The starting design, an 80-residue minibinder with three helices, lay against a largely helical face of a type IV secretion system protein from Enterobacteriaceae.

Target sequence: MLTLNEATHEVQQVKLTRDQTSYGDEIDKFWLTQYVIHRESYDFYSVQVDYTAVGLMSTPNVAESYQSKFKGRNGLDKVLGDSETTRVKINSVILDKPHGVATIRFTTVRRVRSNPVDDQPQRWIAIMGYEYKSLAMNAEQRYVNPLGFRVTSYRVNPEVN

Starting design: MTDEEAEEMKEYLDEVADEVFEKFLEKAKKSGKKLSEKQIEILYKLLKMLVKTFVEYAKENDLEEALEEFAEKLKKLVEE

Folding the sequences together gives this model.
């Protein structure tokens, strides 16, 4: 399972298939998986951290599509509060480095607080564009995102079994 | 890398992260940038989380060289 605290085993499988020409592949996979975890998880007690991370690691238009979910009194955090959580497990990461594109397969597990068991896991495929662009970064972005990692496009669809 | 080597690097980078964050706050103050206490807390948590998760990632993937380069890059931010 790939979470902020638990995600290492699945990433090891991806390492065994990658080209070892630089640290770039493993660094790409790290930033991409962290982004997906921040963006696709929900936990009331970490949502402000996750929201900030997604904003700092997104181009403006990619950030807006995410941030709009939290605007106003119908914002996701205001509607859900601590009534549920969604955890993310990264299943695989496949890089297309020449095009700055990655495919991330991941699983979400939703838990409604009043329910004694987790919901059925859902499987997803994220298609992500990414780049490193330090020249556009302000000081805040550099200290929490030193390589200038930015997601330039983000699309998630259910994985068909 | 061994569990003990990874834990030593985690402790080291945790200290470097504190230095990085102090430098960040110093530069923000000098530039006249005003950050709320909540913004400071969130950014600090993100930096510490980044260090912890990267060390765990590098340990589980046997990426000692990448971890050393990450540490060097982070340390250079202290020197800026």
């Amino acid at each position: 399972m790939l979470t902020l605290n638990e995600a290492t085993h699945e990433v090891q499988q991806v390492k065994l298939t990658r080209d070892q020409t630089s640290y770039g592949d493993e660094i790409d996979k790290f930033w991409l998986t962290q982004y997906v975890i921040h963006r696709e998880s929900y936990d009331f007690y970490s949502v402000q951290v996750d929201y900030t991370a997604v904003g700092l690691m997104s181009t403006p238009n990619v950030a807006e599509s995410y941030q709009s979910k939290f605007k106003g009194r119908n914002g996701l955090d205001k509607v859900l509060g601590d009534s549920e959580t969604t955890r993310v497990k990264i299943n695989s990461v496949i890089l297309d480095k020449p095009h700055g594109v990655a495919t991330i397969r991941f699983t979400t597990v939703r838990r409604v607080r009043s329910n004694p068991v987790d919901d059925q896991p859902q499987r997803w495929i994220a298609i992500m564009g990414y780049e490193y662009k330090s020249l556009a970064m302000n000081a805040e972005q550099r200290y929490v995102n030193p390589l200038g990692f930015r997601v330039t496009s983000y699309r998630v669809n259910p994985e068909v079994n | 890398m061994t569990d003990e080597e990874a834990e030593e690097m985690k402790e080291y980078l945790d200290e470097v992260a504190d230095e990085v964050f102090e430098k960040f706050l110093e530069k923000a103050k000098k530039s006249g940038k005003k950050l709320s206490e909540k913004q400071i807390e969130i950014l600090y948590k993100l930096l510490k989380m980044l260090v912890k998760t990267f060390v765990e990632y590098a340990k589980e993937n046997d990426l000692e060289e990448a971890l050393e380069e990450f540490a060097e890059k982070l340390k250079k931010l202290v020197e800026e």

The binder's first helix rested on target Tyr143 and its neighbors, and the following loop formed a salt bridge from Lys33 to target Glu140. The second helix ran from target Val49 and Ala53 across Trp31 and Phe30 to Glu26, while the third reached target Tyr23 and Leu147. All structures and outcomes described here were computed, not measured. Each mutant was made from the baseline, the best design up to that point, and all substitutions were in the binder.

The E60L/E65G/E69V mutant was predicted to bind about as well as the starting design. Position 60 lay away from the target, Gly65 only grazed the target Tyr23 that Glu65 had leaned on, and Val69 lost a faint contact with that ring. The binder shifted, and a new hydrogen bond from its Ser31 to target Glu140 may have offset the losses.

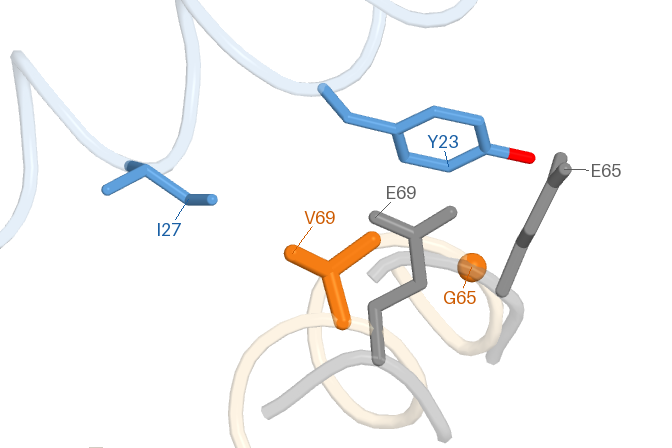
E65G and E69V near target Tyr23 and Ile27, with old side chains in gray, new ones in orange and target residues in blue. Throughout, dashed lines are the polar contacts of just the one model drawn; the description keeps to bonds found in a majority of the models.

Predicted binding by F24Y/K38P/Y57Q trailed the baseline by far, and no reliable bound arrangement emerged. Binder Phe24 had nestled against target Ala139, Glu140 and Tyr143, while Tyr57 had covered target Phe30 and hydrogen-bonded to Glu26. Altering both rings could have been costly, as could placing proline in the second helix.

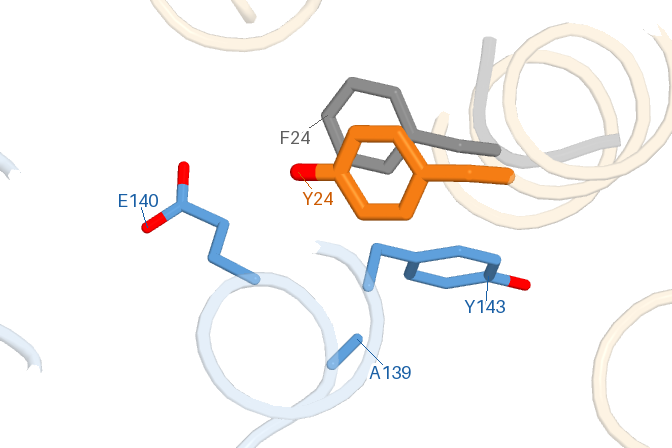
F24Y beside target Ala139, Glu140 and Tyr143.

Predicted affinity for L43H/E56T/L63M stayed about the same. Binder Leu43 had pressed against target Val144, whereas histidine only brushed it, Thr52 and Leu56. Met63 preserved the contact with target Glu26, and position 56 of the binder remained outside the interface.

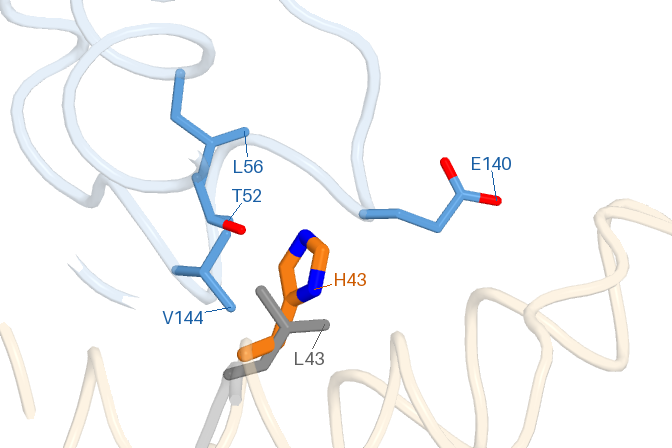
L43H among target Thr52, Leu56, Glu140 and Val144.

With K33F/K52Q/T53F, computed affinity worsened greatly, and the binder could not be placed with confidence. Phe33 could not keep the salt bridge to target Glu140, and a bulky ring replaced the small Thr53 beside target Phe30. Lost charge pairing or crowding seemed likelier causes than the change at Lys52, which had made no lasting contact.

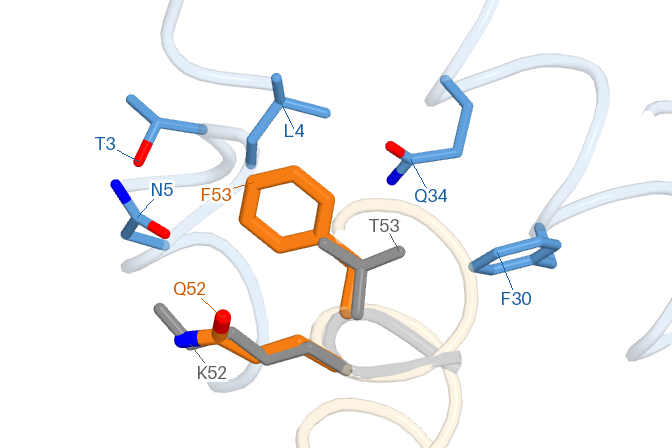
T53F and K52Q near target Phe30 and Gln34, with the mutant laid onto the earlier design's pose.

The L46Q/L50H/E65A mutant showed sharply reduced predicted binding, again without a dependable model of the complex. Binder Leu46 had lain against target Val49 and Ala53, and Leu50 against target Phe30 and Trp31. Polar replacements probably suited this nonpolar surface poorly, since burying a polar group without a partner costs energy.

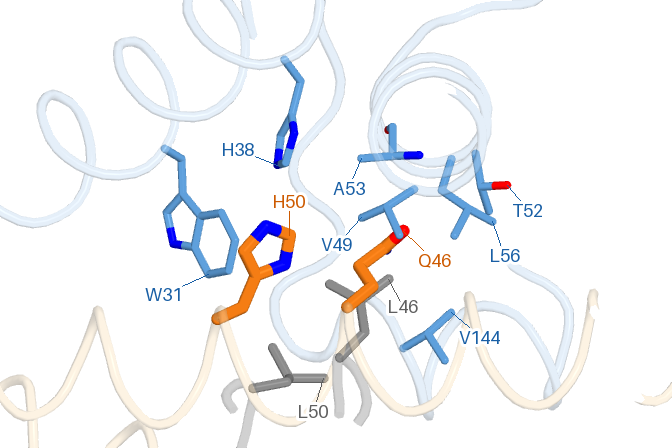
L46Q and L50H facing target Trp31, His38, Val49 and Ala53.

For modelled binding, K23I/T53S/E65L was essentially inconsequential. Ile23 skimmed target Tyr143 as lysine had, Ser53 stayed against target Phe30, and Leu65 stayed against target Tyr23. Position 53 thus tolerated another small side chain, at least in this combination.

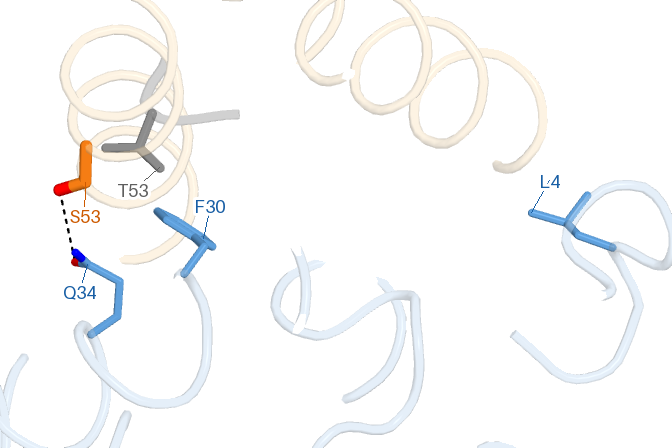
T53S near target Leu4, Phe30 and Gln34.

The K27V/L50W/Y57W mutant was predicted to bind far better and became the baseline. As the binder resettled, Trp50 reached target Trp31, His38, Ala53 and Met57 and hydrogen-bonded to His38. Its broad ring, with a polar NH at one edge, appeared to fill space that leucine could not. Val27 exchanged lysine's hydrogen bond to target Tyr143 for close contact with that residue, Ala139 and Glu140. Trp57 still covered target Glu26 and Phe30, though without tyrosine's hydrogen bonds. Binder Ala28 also came to rest on target Glu140. The gain could not be assigned to any one substitution.

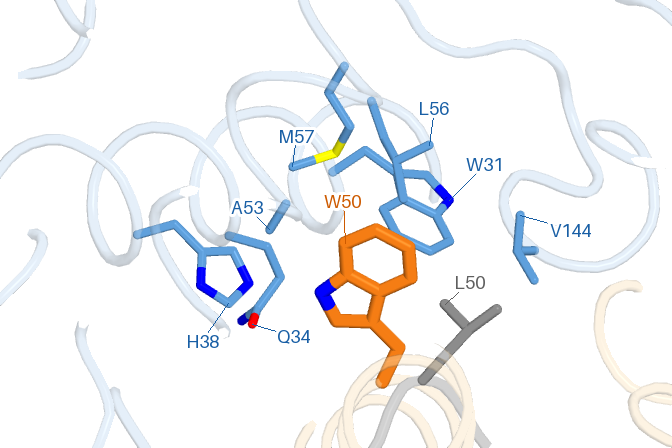
L50W amid target Trp31, His38, Ala53 and Met57.

Predicted binding by A28I/N61G/E80L fell far short of this baseline, and no credible docking was obtained. Isoleucine may have been too large for Ala28's place against target Glu140, and Leu80 gave up a salt bridge to target Arg142. Position 61 was outside the interface, but glycine there might have weakened the helix.

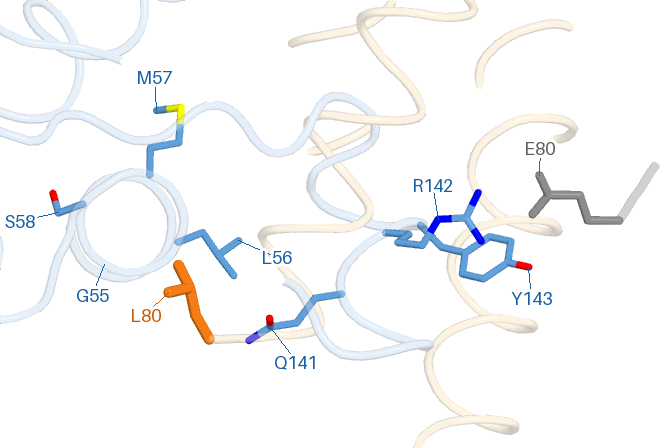
E80L near target Arg142 and Tyr143, with the mutant laid onto the earlier design's pose.

Predicted affinity for K23Y/F54Y/L77M dropped steeply. The substitutions at binder positions 23 and 77 both lost contact with target Tyr143, and Tyr54 kept target Phe30 but not Ile27. The binder also moved, drawing Phe24 off target Val144, and Val27 and Ala28 off target Glu140. This loosening of the first helix plausibly contributed to the decline.

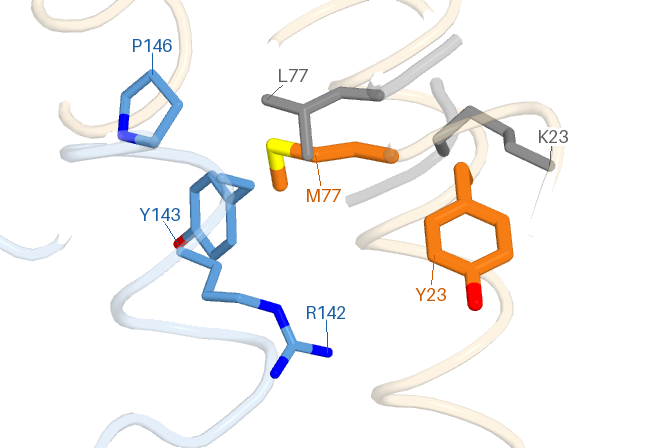
L77M and K23Y around target Arg142, Tyr143 and Pro146.

With L77K alone, computed affinity was roughly maintained, and the baseline stood. Lysine lay against target Tyr143 and Pro146 as leucine had, presumably using the hydrocarbon part of its side chain. The salt bridge from binder Glu80 to target Arg142 disappeared, suggesting that it was dispensable.

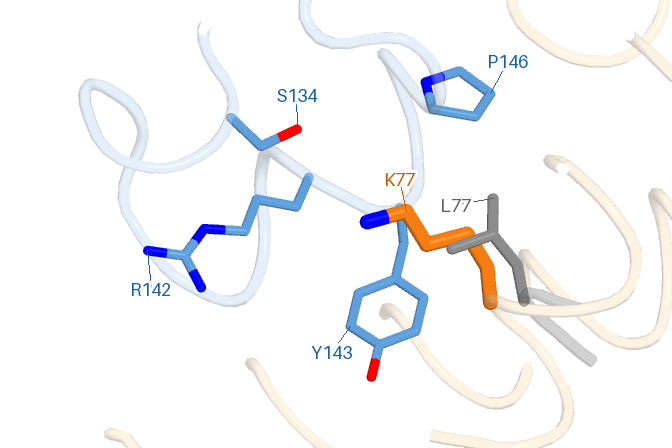
L77K beside target Ser134, Arg142, Tyr143 and Pro146.

The L43Y/E69L/L77K mutant showed improved predicted binding, and all three substitutions were carried forward. Where Leu43 had only grazed target Thr52 and Leu56, the larger tyrosine lay firmly against both and against Val144. Leu69 added target Tyr23 to glutamate's contact with Ile27, matching a nonpolar side chain to a largely nonpolar patch. Because L77K alone had been neutral, the benefit probably came from one or both of the others.

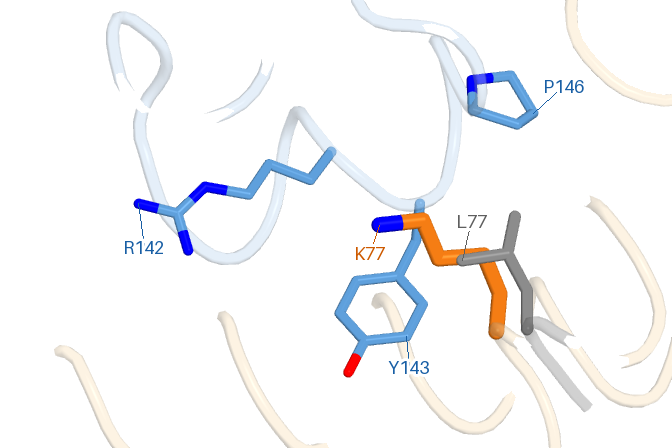
L77K next to target Arg142, Tyr143 and Pro146.

For modelled binding, A28P/K38S/L46F was very harmful. Pro28, a poor fit for a helix, lost contact with target Glu140, and Ser38 lacked lysine's hydrogen bond to target Gln48. Phe46 left target Thr52 and reached Leu56 and Val144. The binder's Lys33 salt bridge and its Trp50 hydrogen bond to target His38 also broke, hinting that the disturbance had spread along the interface.

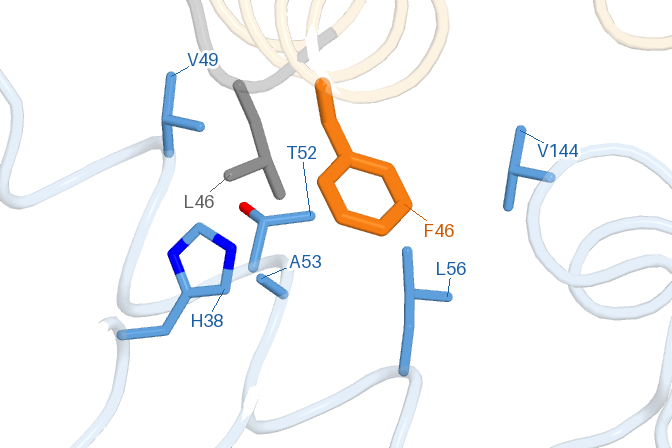
L46F among target Val49, Thr52, Ala53, Leu56 and Val144.

The A28H/L46M/W50N mutant was predicted to bind far worse. His28 gained a hydrogen bond to target Glu140, and Met46 touched more of the surface around target Ala53 than leucine had. Asn50, however, retained only target Trp31, abandoning His38, Ala53 and Met57. Emptying tryptophan's site was the likeliest cause, although it was not tested alone.

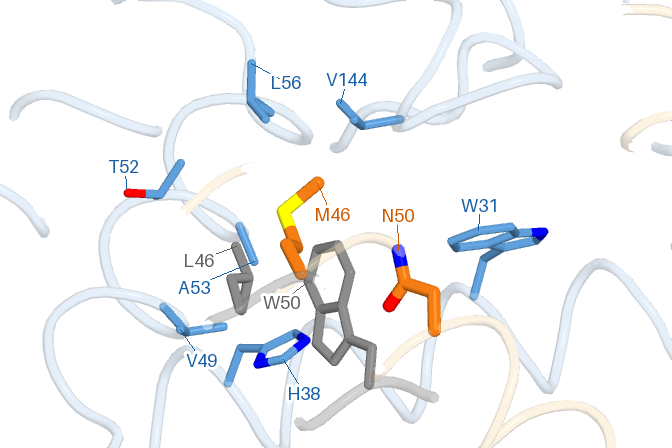
L46M and W50N facing target Trp31, His38, Ala53 and Leu56.

Predicted binding by K77R lagged behind the baseline. Arginine stayed against target Tyr143 and formed hydrogen bonds to target Ser134 and the backbone of Arg142 and Pro146. It also brought its positive charge close to that of Arg142 and no longer lay snugly on Pro146, penalties that may have outweighed the new bonds.

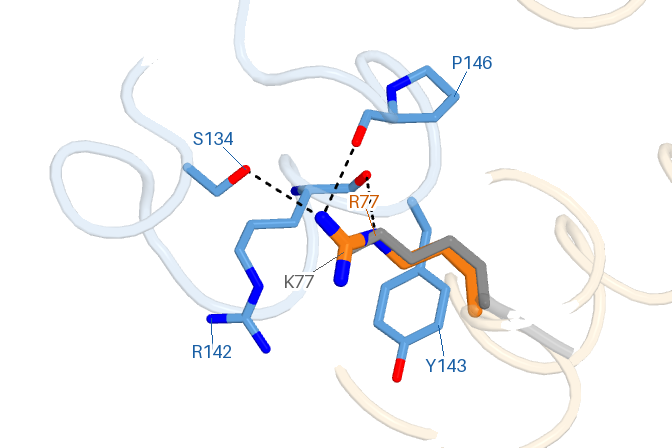
R77, from the K77R substitution, among target Ser134, Arg142, Tyr143 and Pro146.

Predicted affinity for K77Y went down sharply. Tyrosine kept lysine's contacts with target Tyr143 and Pro146 and added hydrogen bonds to both, so the contacts did not explain the loss.

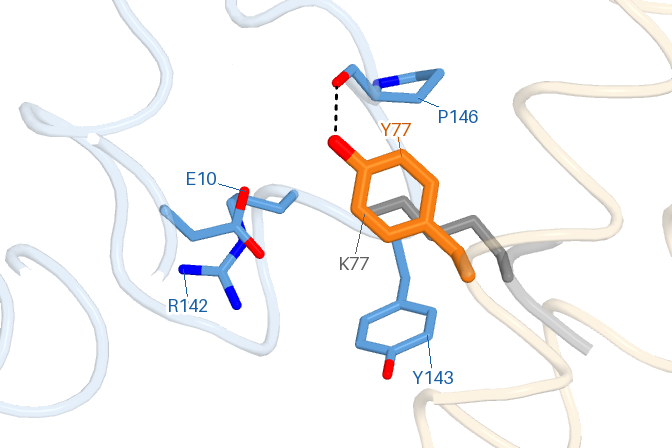
K77Y beside target Arg142, Tyr143 and Pro146, with the old binder laid onto the new pose.

With F54Y, computed affinity improved, and this mutant became the baseline. The ring stayed on target Phe30 but traded Ile27 for Trp31, perhaps fitting the aromatic patch better, and no new hydrogen bond appeared. Binder Trp57 picked up target Ile27 as Leu69 released it. The earlier decline with K23Y/F54Y/L77M therefore probably reflected the accompanying substitutions or the different background.

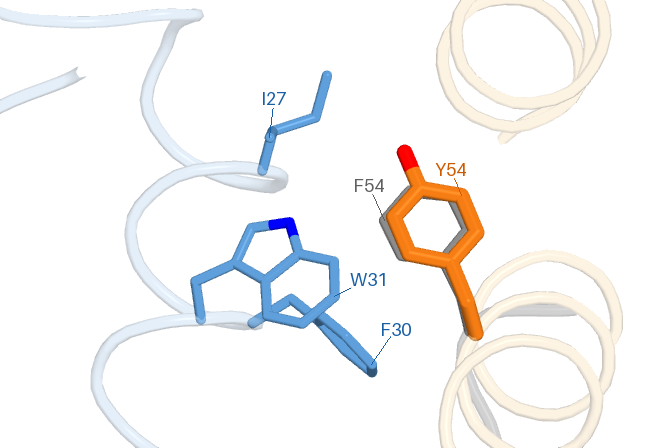
F54Y against target Ile27, Phe30 and Trp31.

The F24L/L47I/L69I mutant showed reduced predicted binding. Leu24 kept target Glu140 and Tyr143 but, unlike phenylalanine, missed Val144, and binder Val27 and Ala28 slipped off Glu140. Ile47 maintained its contact with target Val144, while Ile69 held target Tyr23 and regained Ile27. These changes pointed toward the smaller side chain at position 24, without isolating it.

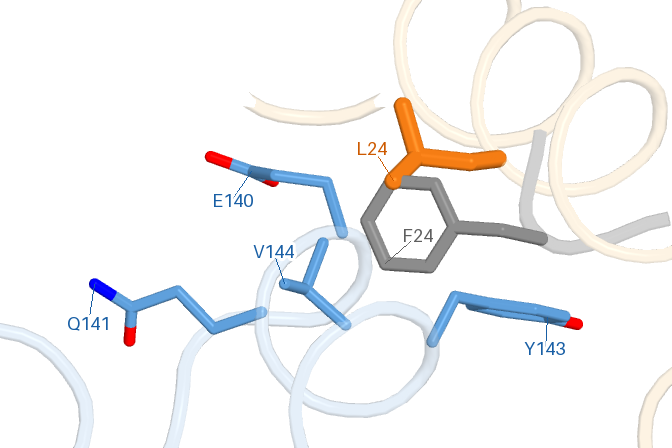
F24L near target Glu140, Tyr143 and Val144.

The best design overall carried K27V, L43Y, L50W, F54Y, Y57W, E69L and L77K. It was predicted to bind far better than the starting design, through a confidently modelled interface.

Final design: MTDEEAEEMKEYLDEVADEVFEKFLEVAKKSGKKLSEKQIEIYYKLLKMWVKTYVEWAKENDLEEALELFAEKLKKKVEE

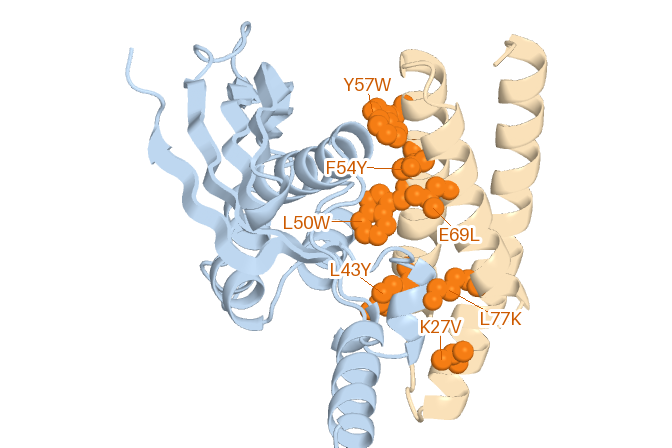
The final complex, with the target in pale blue, the binder in pale orange and the side chains that differ from the start as orange spheres.

For this target, the predictions favored large, mostly nonpolar side chains along the binder's second helix. Trp50 filled the site bounded by target Trp31, His38, Ala53 and Met57, Tyr54 and Trp57 covered the surface around target Phe30, and Tyr43 spanned target Thr52, Leu56 and Val144. Between these rings, the preferred designs kept leucine at 46 and a small residue at 53. Around target Glu140 and Tyr143, they used an aromatic Phe24, compact Val27 and Ala28, and a positive Lys33. On the third helix, they placed nonpolar Leu69 against target Tyr23 and a slender leucine or lysine at 77.

The clearest substitutions to avoid were arginine and tyrosine at binder position 77, each of which lowered predicted affinity on its own despite added hydrogen bonds. The predictions also disfavored smaller polar residues at 50, replacements for Ala28 or Leu46, a bulky ring at 53 and proline within the helices, although that evidence came only from combined substitutions.